User: The target is an acyl carrier protein from Saccharothrix: MADDKRLAEDAEDLRELIADILELPVAEVTDDAHFIDELEVDSLSAMHIVINLEKRYGIKVTDEEFKAVDSFADVRELVAAKRGAGS
The starting nanobody, numbered sequentially, is: EVQLVESGGGLVQAGGSLRLFCAASGFTVSGKAIAWLRQAPGKRREWVALILSGGGTIYADSVKDRFTISRDNAKNTVSLQMNSLKPEDTAIYFCARLDGTEVDLWGQGTQVTVSS

Expert: Every structure and outcome here is computed, with no affinity measured.

User: The first round is L52V+T101D. The binder's L52, in CDR2, rests on target D74. Its T101, in CDR3, touches target Y57, R76 and V79 and hydrogen-bonds to R83. What happens?

Expert: Predicted binding is weaker. The nanobody docks differently, with V52 on target V50 and E54, and D101 hydrogen-bonded to target H48 and N52. Either swap could cause the move.

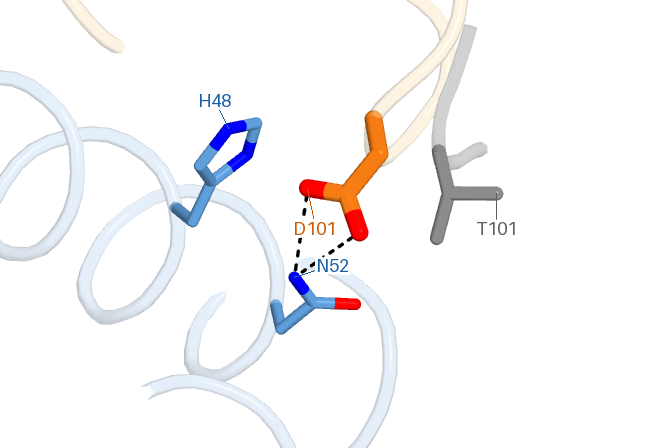
T101D by target H48 and N52, with the old binder overlaid on the new pose; old side chains are gray, new ones orange and target residues blue. Throughout, dashed lines are the polar contacts of just the one model drawn; only those that persist from model to model count as bonds in the text.

User: What about I58Q? This CDR2 isoleucine lies against target E65 and A68.

Expert: The calculation disfavors it. Q58 keeps A68 and hydrogen-bonds to the E65 backbone, which apparently doesn't repay the loss of nonpolar packing.

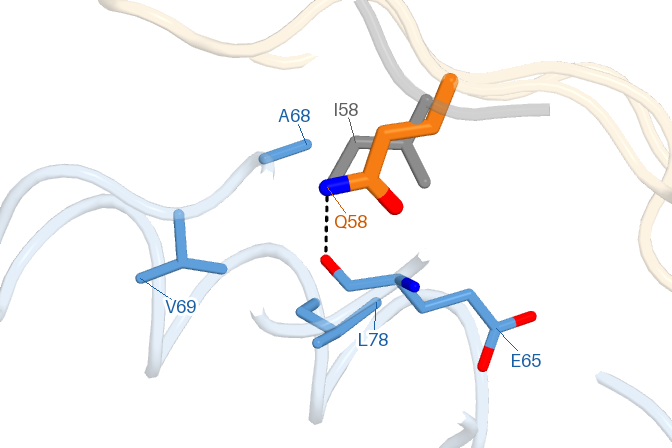
I58Q with target E65, A68 and L78.

User: And S53G+T57G in CDR2? S53 hydrogen-bonds to target E77 through backbone and side chain, while T57 grazes target A68.

Expert: Predicted binding is far weaker, with no reliable docking. Glycine removes the serine hydroxyl, and two glycines may loosen the loop.

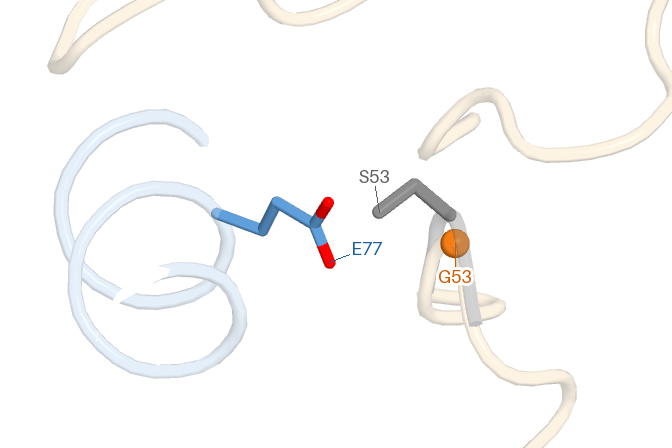
S53G beside target E77.

User: Next is L52I+L98K. L52 touches target D74, and L98, in CDR3, covers target E77, A80 and A81.

Expert: The pair is strongly disfavored by the calculation, and the placement becomes uncertain. Burying lysine against two alanines may be costly, though its effect isn't isolated.

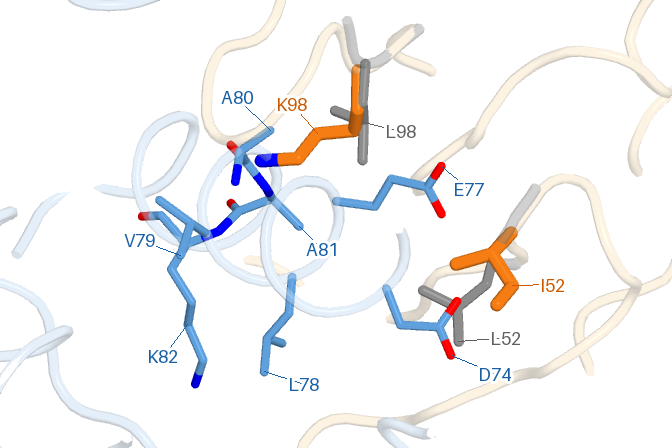
L52I+L98K on the earlier pose, near target D74, E77, A80 and A81.

User: How does L52R do alone, replacing the leucine against target D74?

Expert: It weakens predicted binding. R52 forms salt bridges with target D70 and D74 and hydrogen-bonds to the A68 backbone. Binder W47 and L50 gain contacts, but L50 loses target A81 and T101 loses R76. Those shifts may outweigh the charge pairing.

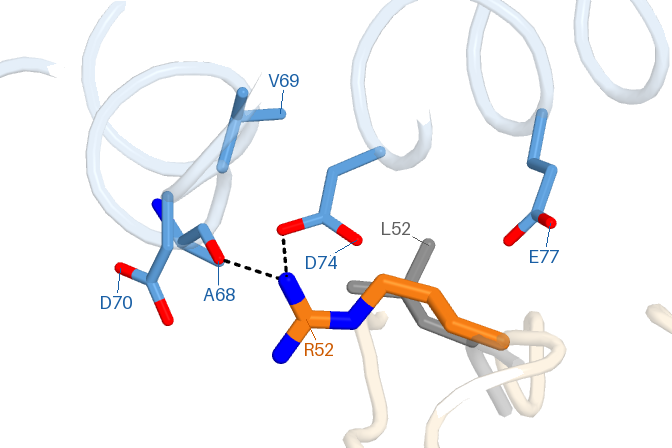
L52R with target A68, D70 and D74.

User: What of L50F+L98R? L50, in CDR2, sits on target L78 and A81, and L98 on E77, A80 and A81.

Expert: Predicted binding is much weaker, and no dependable complex emerges. Both replacements are larger and may crowd the helix around A81.

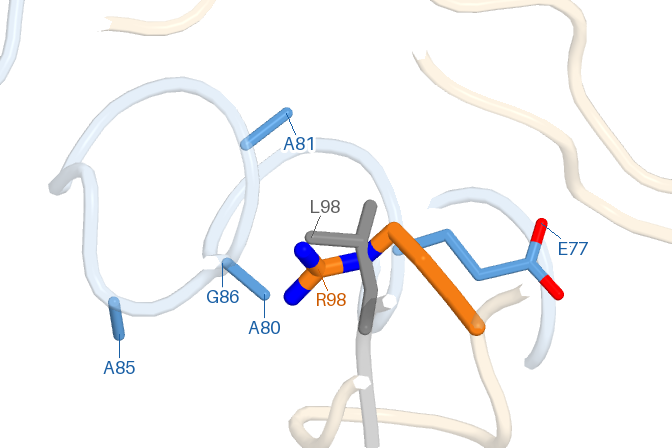
L98R near target E77, A80 and A81.

User: Then E102Y? This CDR3 glutamate packs against target R83 and forms a salt bridge with it.

Expert: The calculation strongly disfavors it and cannot place the binder with confidence. Tyrosine gives up the charge pair and adds bulk, and either could matter.

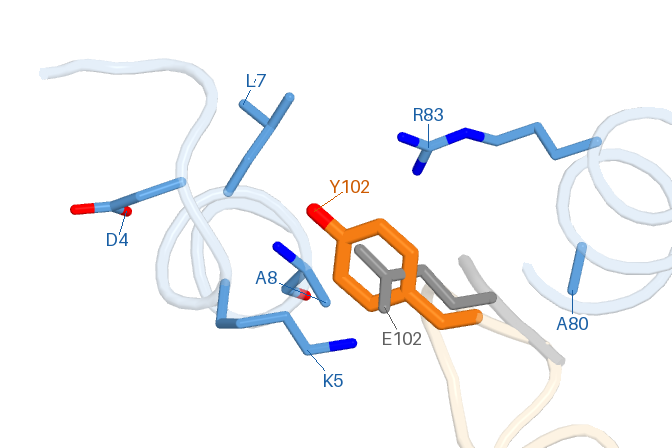
E102Y on the earlier pose, near target L7, A80 and R83.

User: Consider T101W+V103T in CDR3. T101 meets target Y57, R76, V79 and R83, while V103 just brushes A80 and G84.

Expert: Predicted binding is far weaker, with no trustworthy pose. Tryptophan may be too large for the threonine's site, though the added polarity at 103 could contribute.

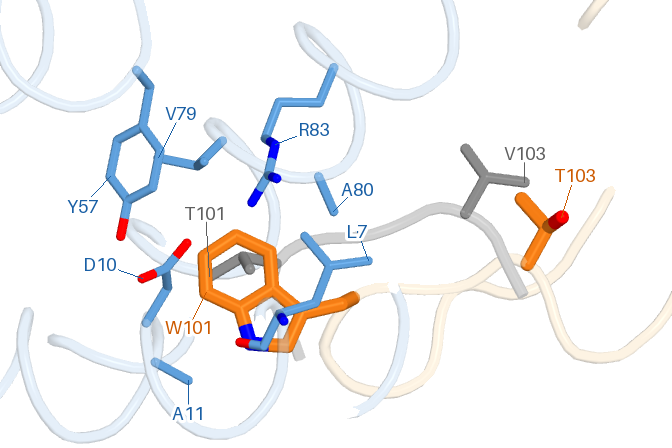
T101W+V103T near target Y57, V79, A80 and R83.

User: And G100D+T101W? Beside that same threonine, G100 lightly touches target R76, E77 and A80.

Expert: This is also heavily disfavored by the calculation, leaving the docking unresolved. The shared tryptophan is a suspect, but it never appears alone.

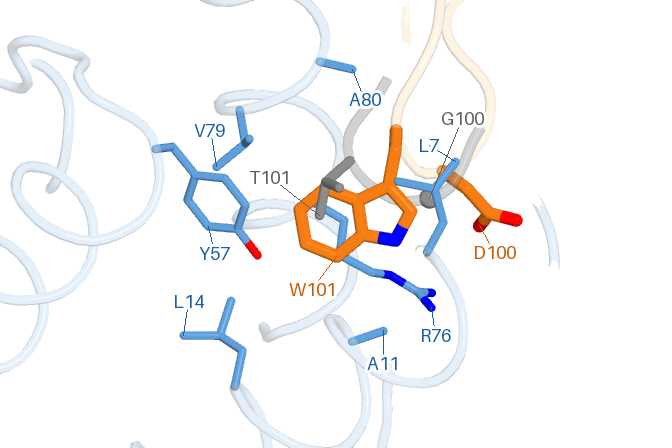
G100D+T101W near target Y57, R76, V79 and A80.

User: What does T57I do, where the binder's CDR2 only skims target A68?

Expert: It makes predicted binding much weaker, with no convincing placement. So slight a contact doesn't explain the result.

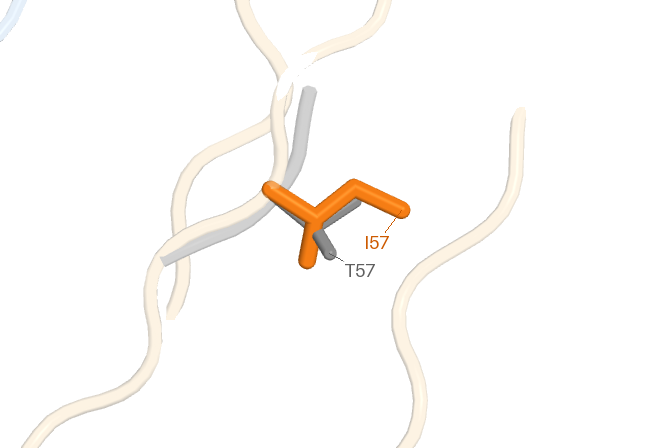
T57I on the earlier pose, with no target residue close enough to draw.

User: Now G100L+T101L. G100 grazes target R76, E77 and A80, while T101 touches Y57, R76 and V79 and bonds to R83.

Expert: Predicted binding is far stronger, and this becomes the running best. L100 reaches target L7 and A8. L101 adds D10 and A11, keeping the old packing and the backbone bond to R83, though not the side-chain bond. Together they probably bury more nonpolar surface by reaching the target's first helix.

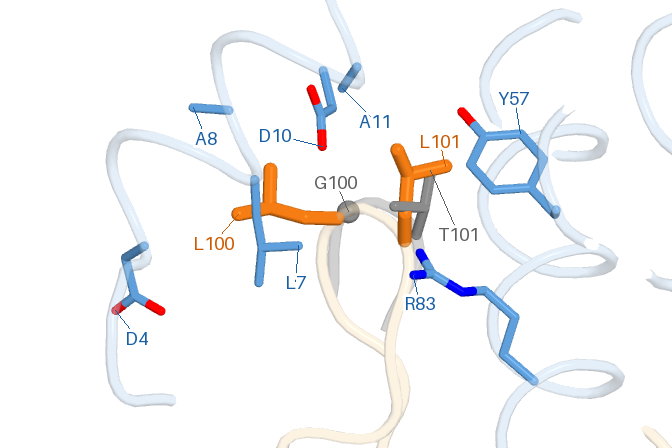
G100L+T101L with target L7, A8, A11, Y57 and R83.

User: From there, what about L52F+L101Y? L52 rests on target D74, and L101 on D10, A11, Y57, R76 and V79, with its backbone bonded to R83.

Expert: The calculation disfavors the pair. F52 spreads onto target A68, E77 and L78, and Y101 trades D10 for L14. However, L100 leaves L7 and A8, and E102 loses its salt bridge to R83, suggesting that the added bulk displaces CDR3.

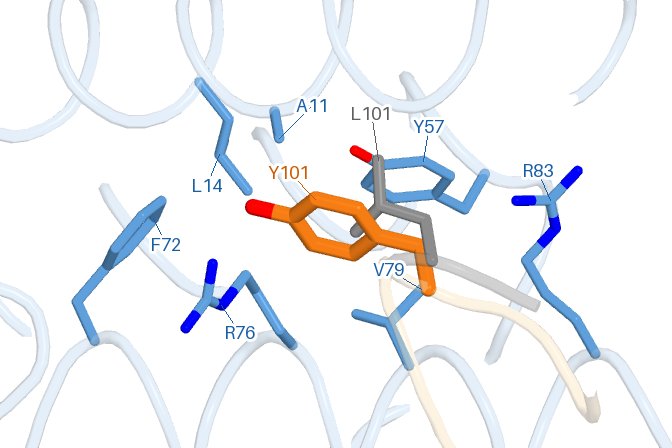
L101Y among target A11, L14, Y57, R76 and V79.

User: How about T57M+L100D? T57 hardly reaches target A68, and L100 lies on L7 and A8.

Expert: Predicted binding comes out weaker. M57 remains peripheral, while D100 exchanges the nonpolar contacts for a salt bridge to target R76. That may be a poor trade, though the methionine could share the blame.

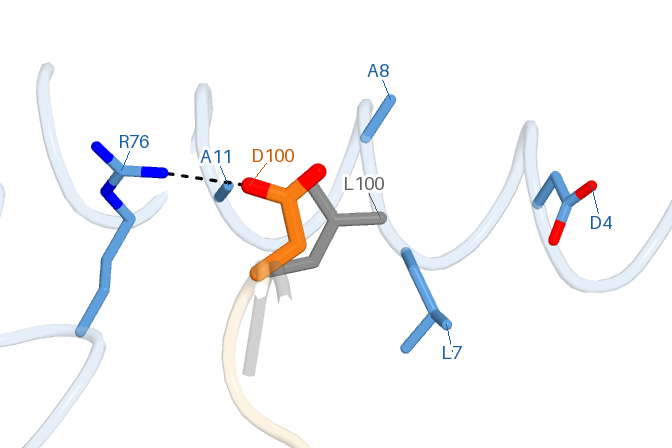
L100D with target L7, A8 and R76.

User: And L50N+L52D? L50 covers target L78 and A81, and L52 touches D74.

Expert: The calculation disfavors this by a wide margin and finds no reliable arrangement. Asparagine likely suits the nonpolar patch poorly, and aspartate would face an acidic surface.

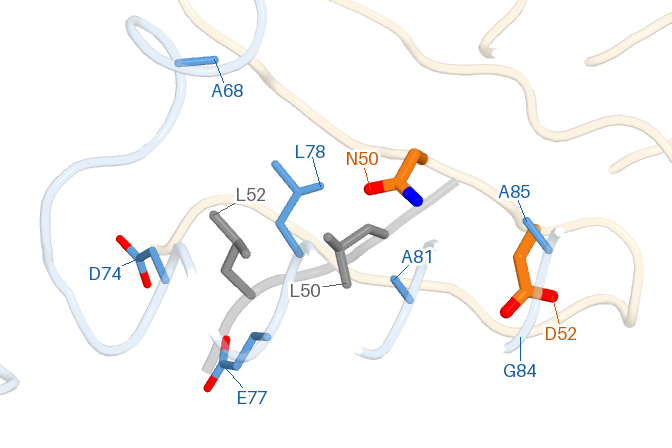
L50N+L52D near target D74, E77, L78 and A81.

User: What about L52R+L101N, replacing the leucine on target D74 and the one near A11, Y57 and V79?

Expert: Predicted binding is far weaker, and the pose is uncertain. L52R alone cost less in an earlier design, so asparagine may add a penalty in this largely nonpolar site.

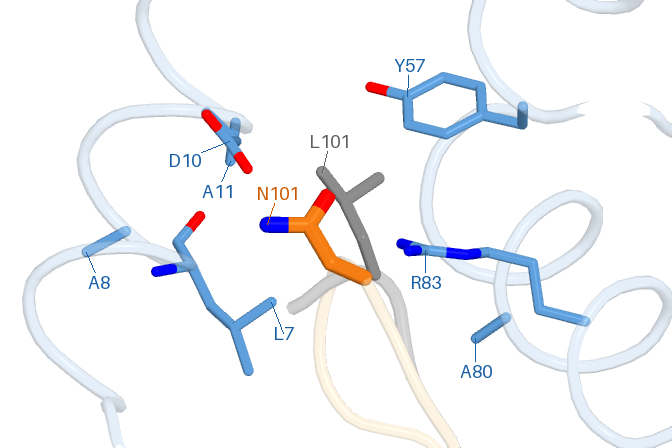
L101N on the earlier pose, near target A11, Y57 and R83.

User: Next is V103P, in CDR3, where valine makes only glancing contact with target A80 and G84.

Expert: The calculation favors it, so it joins the running best. P103 packs against both residues. Meanwhile, binder L52 gains target A68 and V69, and S53 gains a hydrogen bond to D74. Proline may stiffen the loop and help seat the binder.

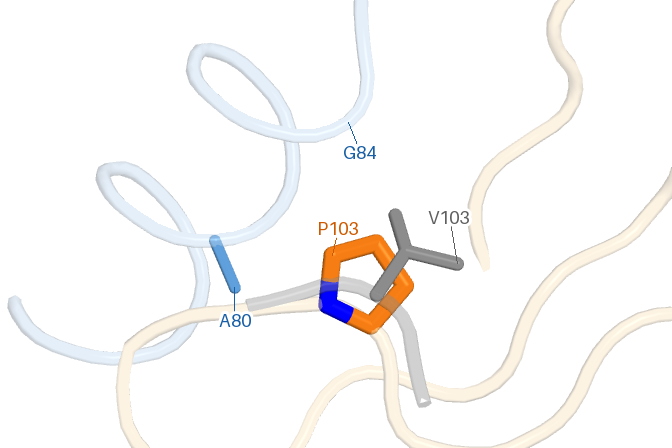
V103P with target A80 and G84.

User: How does L52K+G54R fare in CDR2? L52 now touches target A68, V69, D74 and E77, and the G54 backbone hydrogen-bonds to D74.

Expert: Predicted binding is stronger, and both swaps enter the running best. K52 forms salt bridges with target D70 and D74 and bonds to the A68 backbone, while R54 pairs with D32. Nearby contacts shift, with S53 losing D74 and L98 losing E77. Positive charge plausibly suits this acidic patch. Yet R52 made the same contacts as K52 and was disfavored, so the gain may depend on R54, lysine's shape or the changed CDR3.

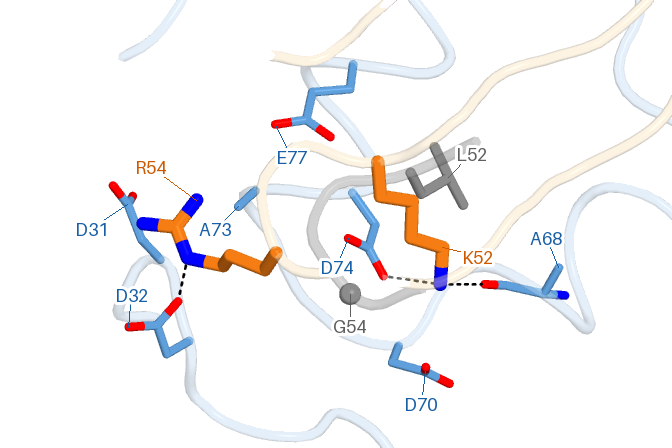
L52K+G54R with target D32, A68, D70 and D74.

User: And L101T? The leucine touches target D10, A11, Y57, R76 and V79, and its backbone bonds to R83.

Expert: Predicted binding is about the same, so the running best keeps leucine. T101 retains A11 and the backbone bond, and its side chain hydrogen-bonds to D10 and R83. Binder E102 regains its salt bridge to R83. These polar contacts seem to offset the lost packing.

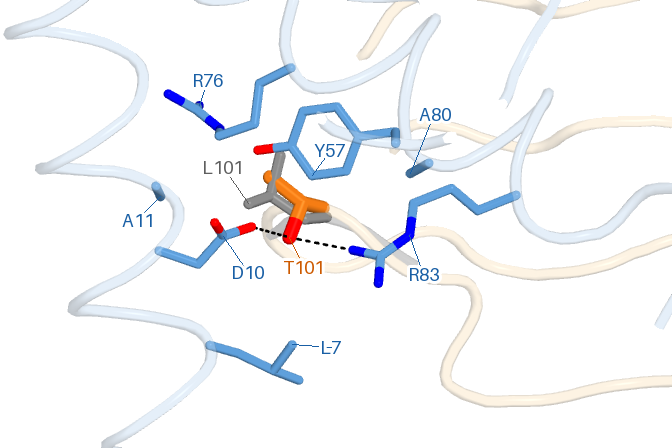
L101T with target D10, A11 and R83.

User: Which design is best overall?

Expert: It carries L52K+G54R+G100L+T101L+V103P, with a confidently modelled interface and far stronger predicted binding than the start: EVQLVESGGGLVQAGGSLRLFCAASGFTVSGKAIAWLRQAPGKRREWVALIKSRGGTIYADSVKDRFTISRDNAKNTVSLQMNSLKPEDTAIYFCARLDLLEPDLWGQGTQVTVSS

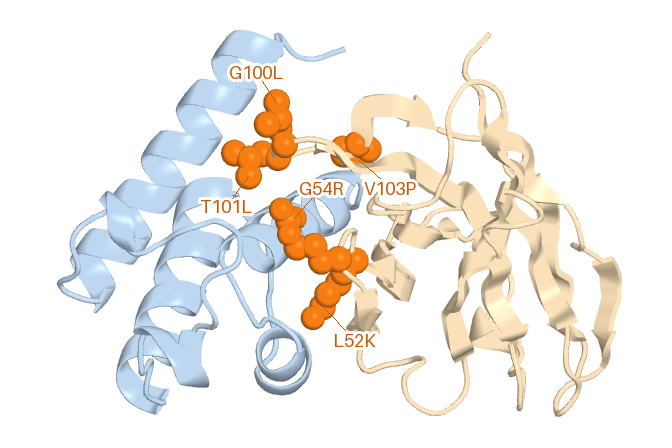
The final complex, with the target pale blue, the binder pale orange and changed side chains as orange spheres.

User: What does this target want from a binder?

Expert: The predictions favor nonpolar cover for the target helix spanning E77 to G84, supplied by binder W47, L50, L98 and W106, with I58 alongside on A68 and L78. S53 hydrogen-bonds to target E77, and the framework backbone at R45 bonds to G86.

In CDR3, they favor leucine at 100 reaching target L7 and A8, leucine or threonine at 101 with its backbone bonded to R83, and proline at 103. In CDR2, they favor K52 and R54 together, facing target D70, D74 and D32.

They disfavor Q58, I57, Y102 and R52 as single swaps in the starting binder. Aromatics at 101, positive charge at 98, acids at 100 and replacements for L50 also look best avoided, though these appear only in paired swaps. A new salt bridge or hydrogen bond does not guarantee stronger predicted binding, especially when existing packing is lost.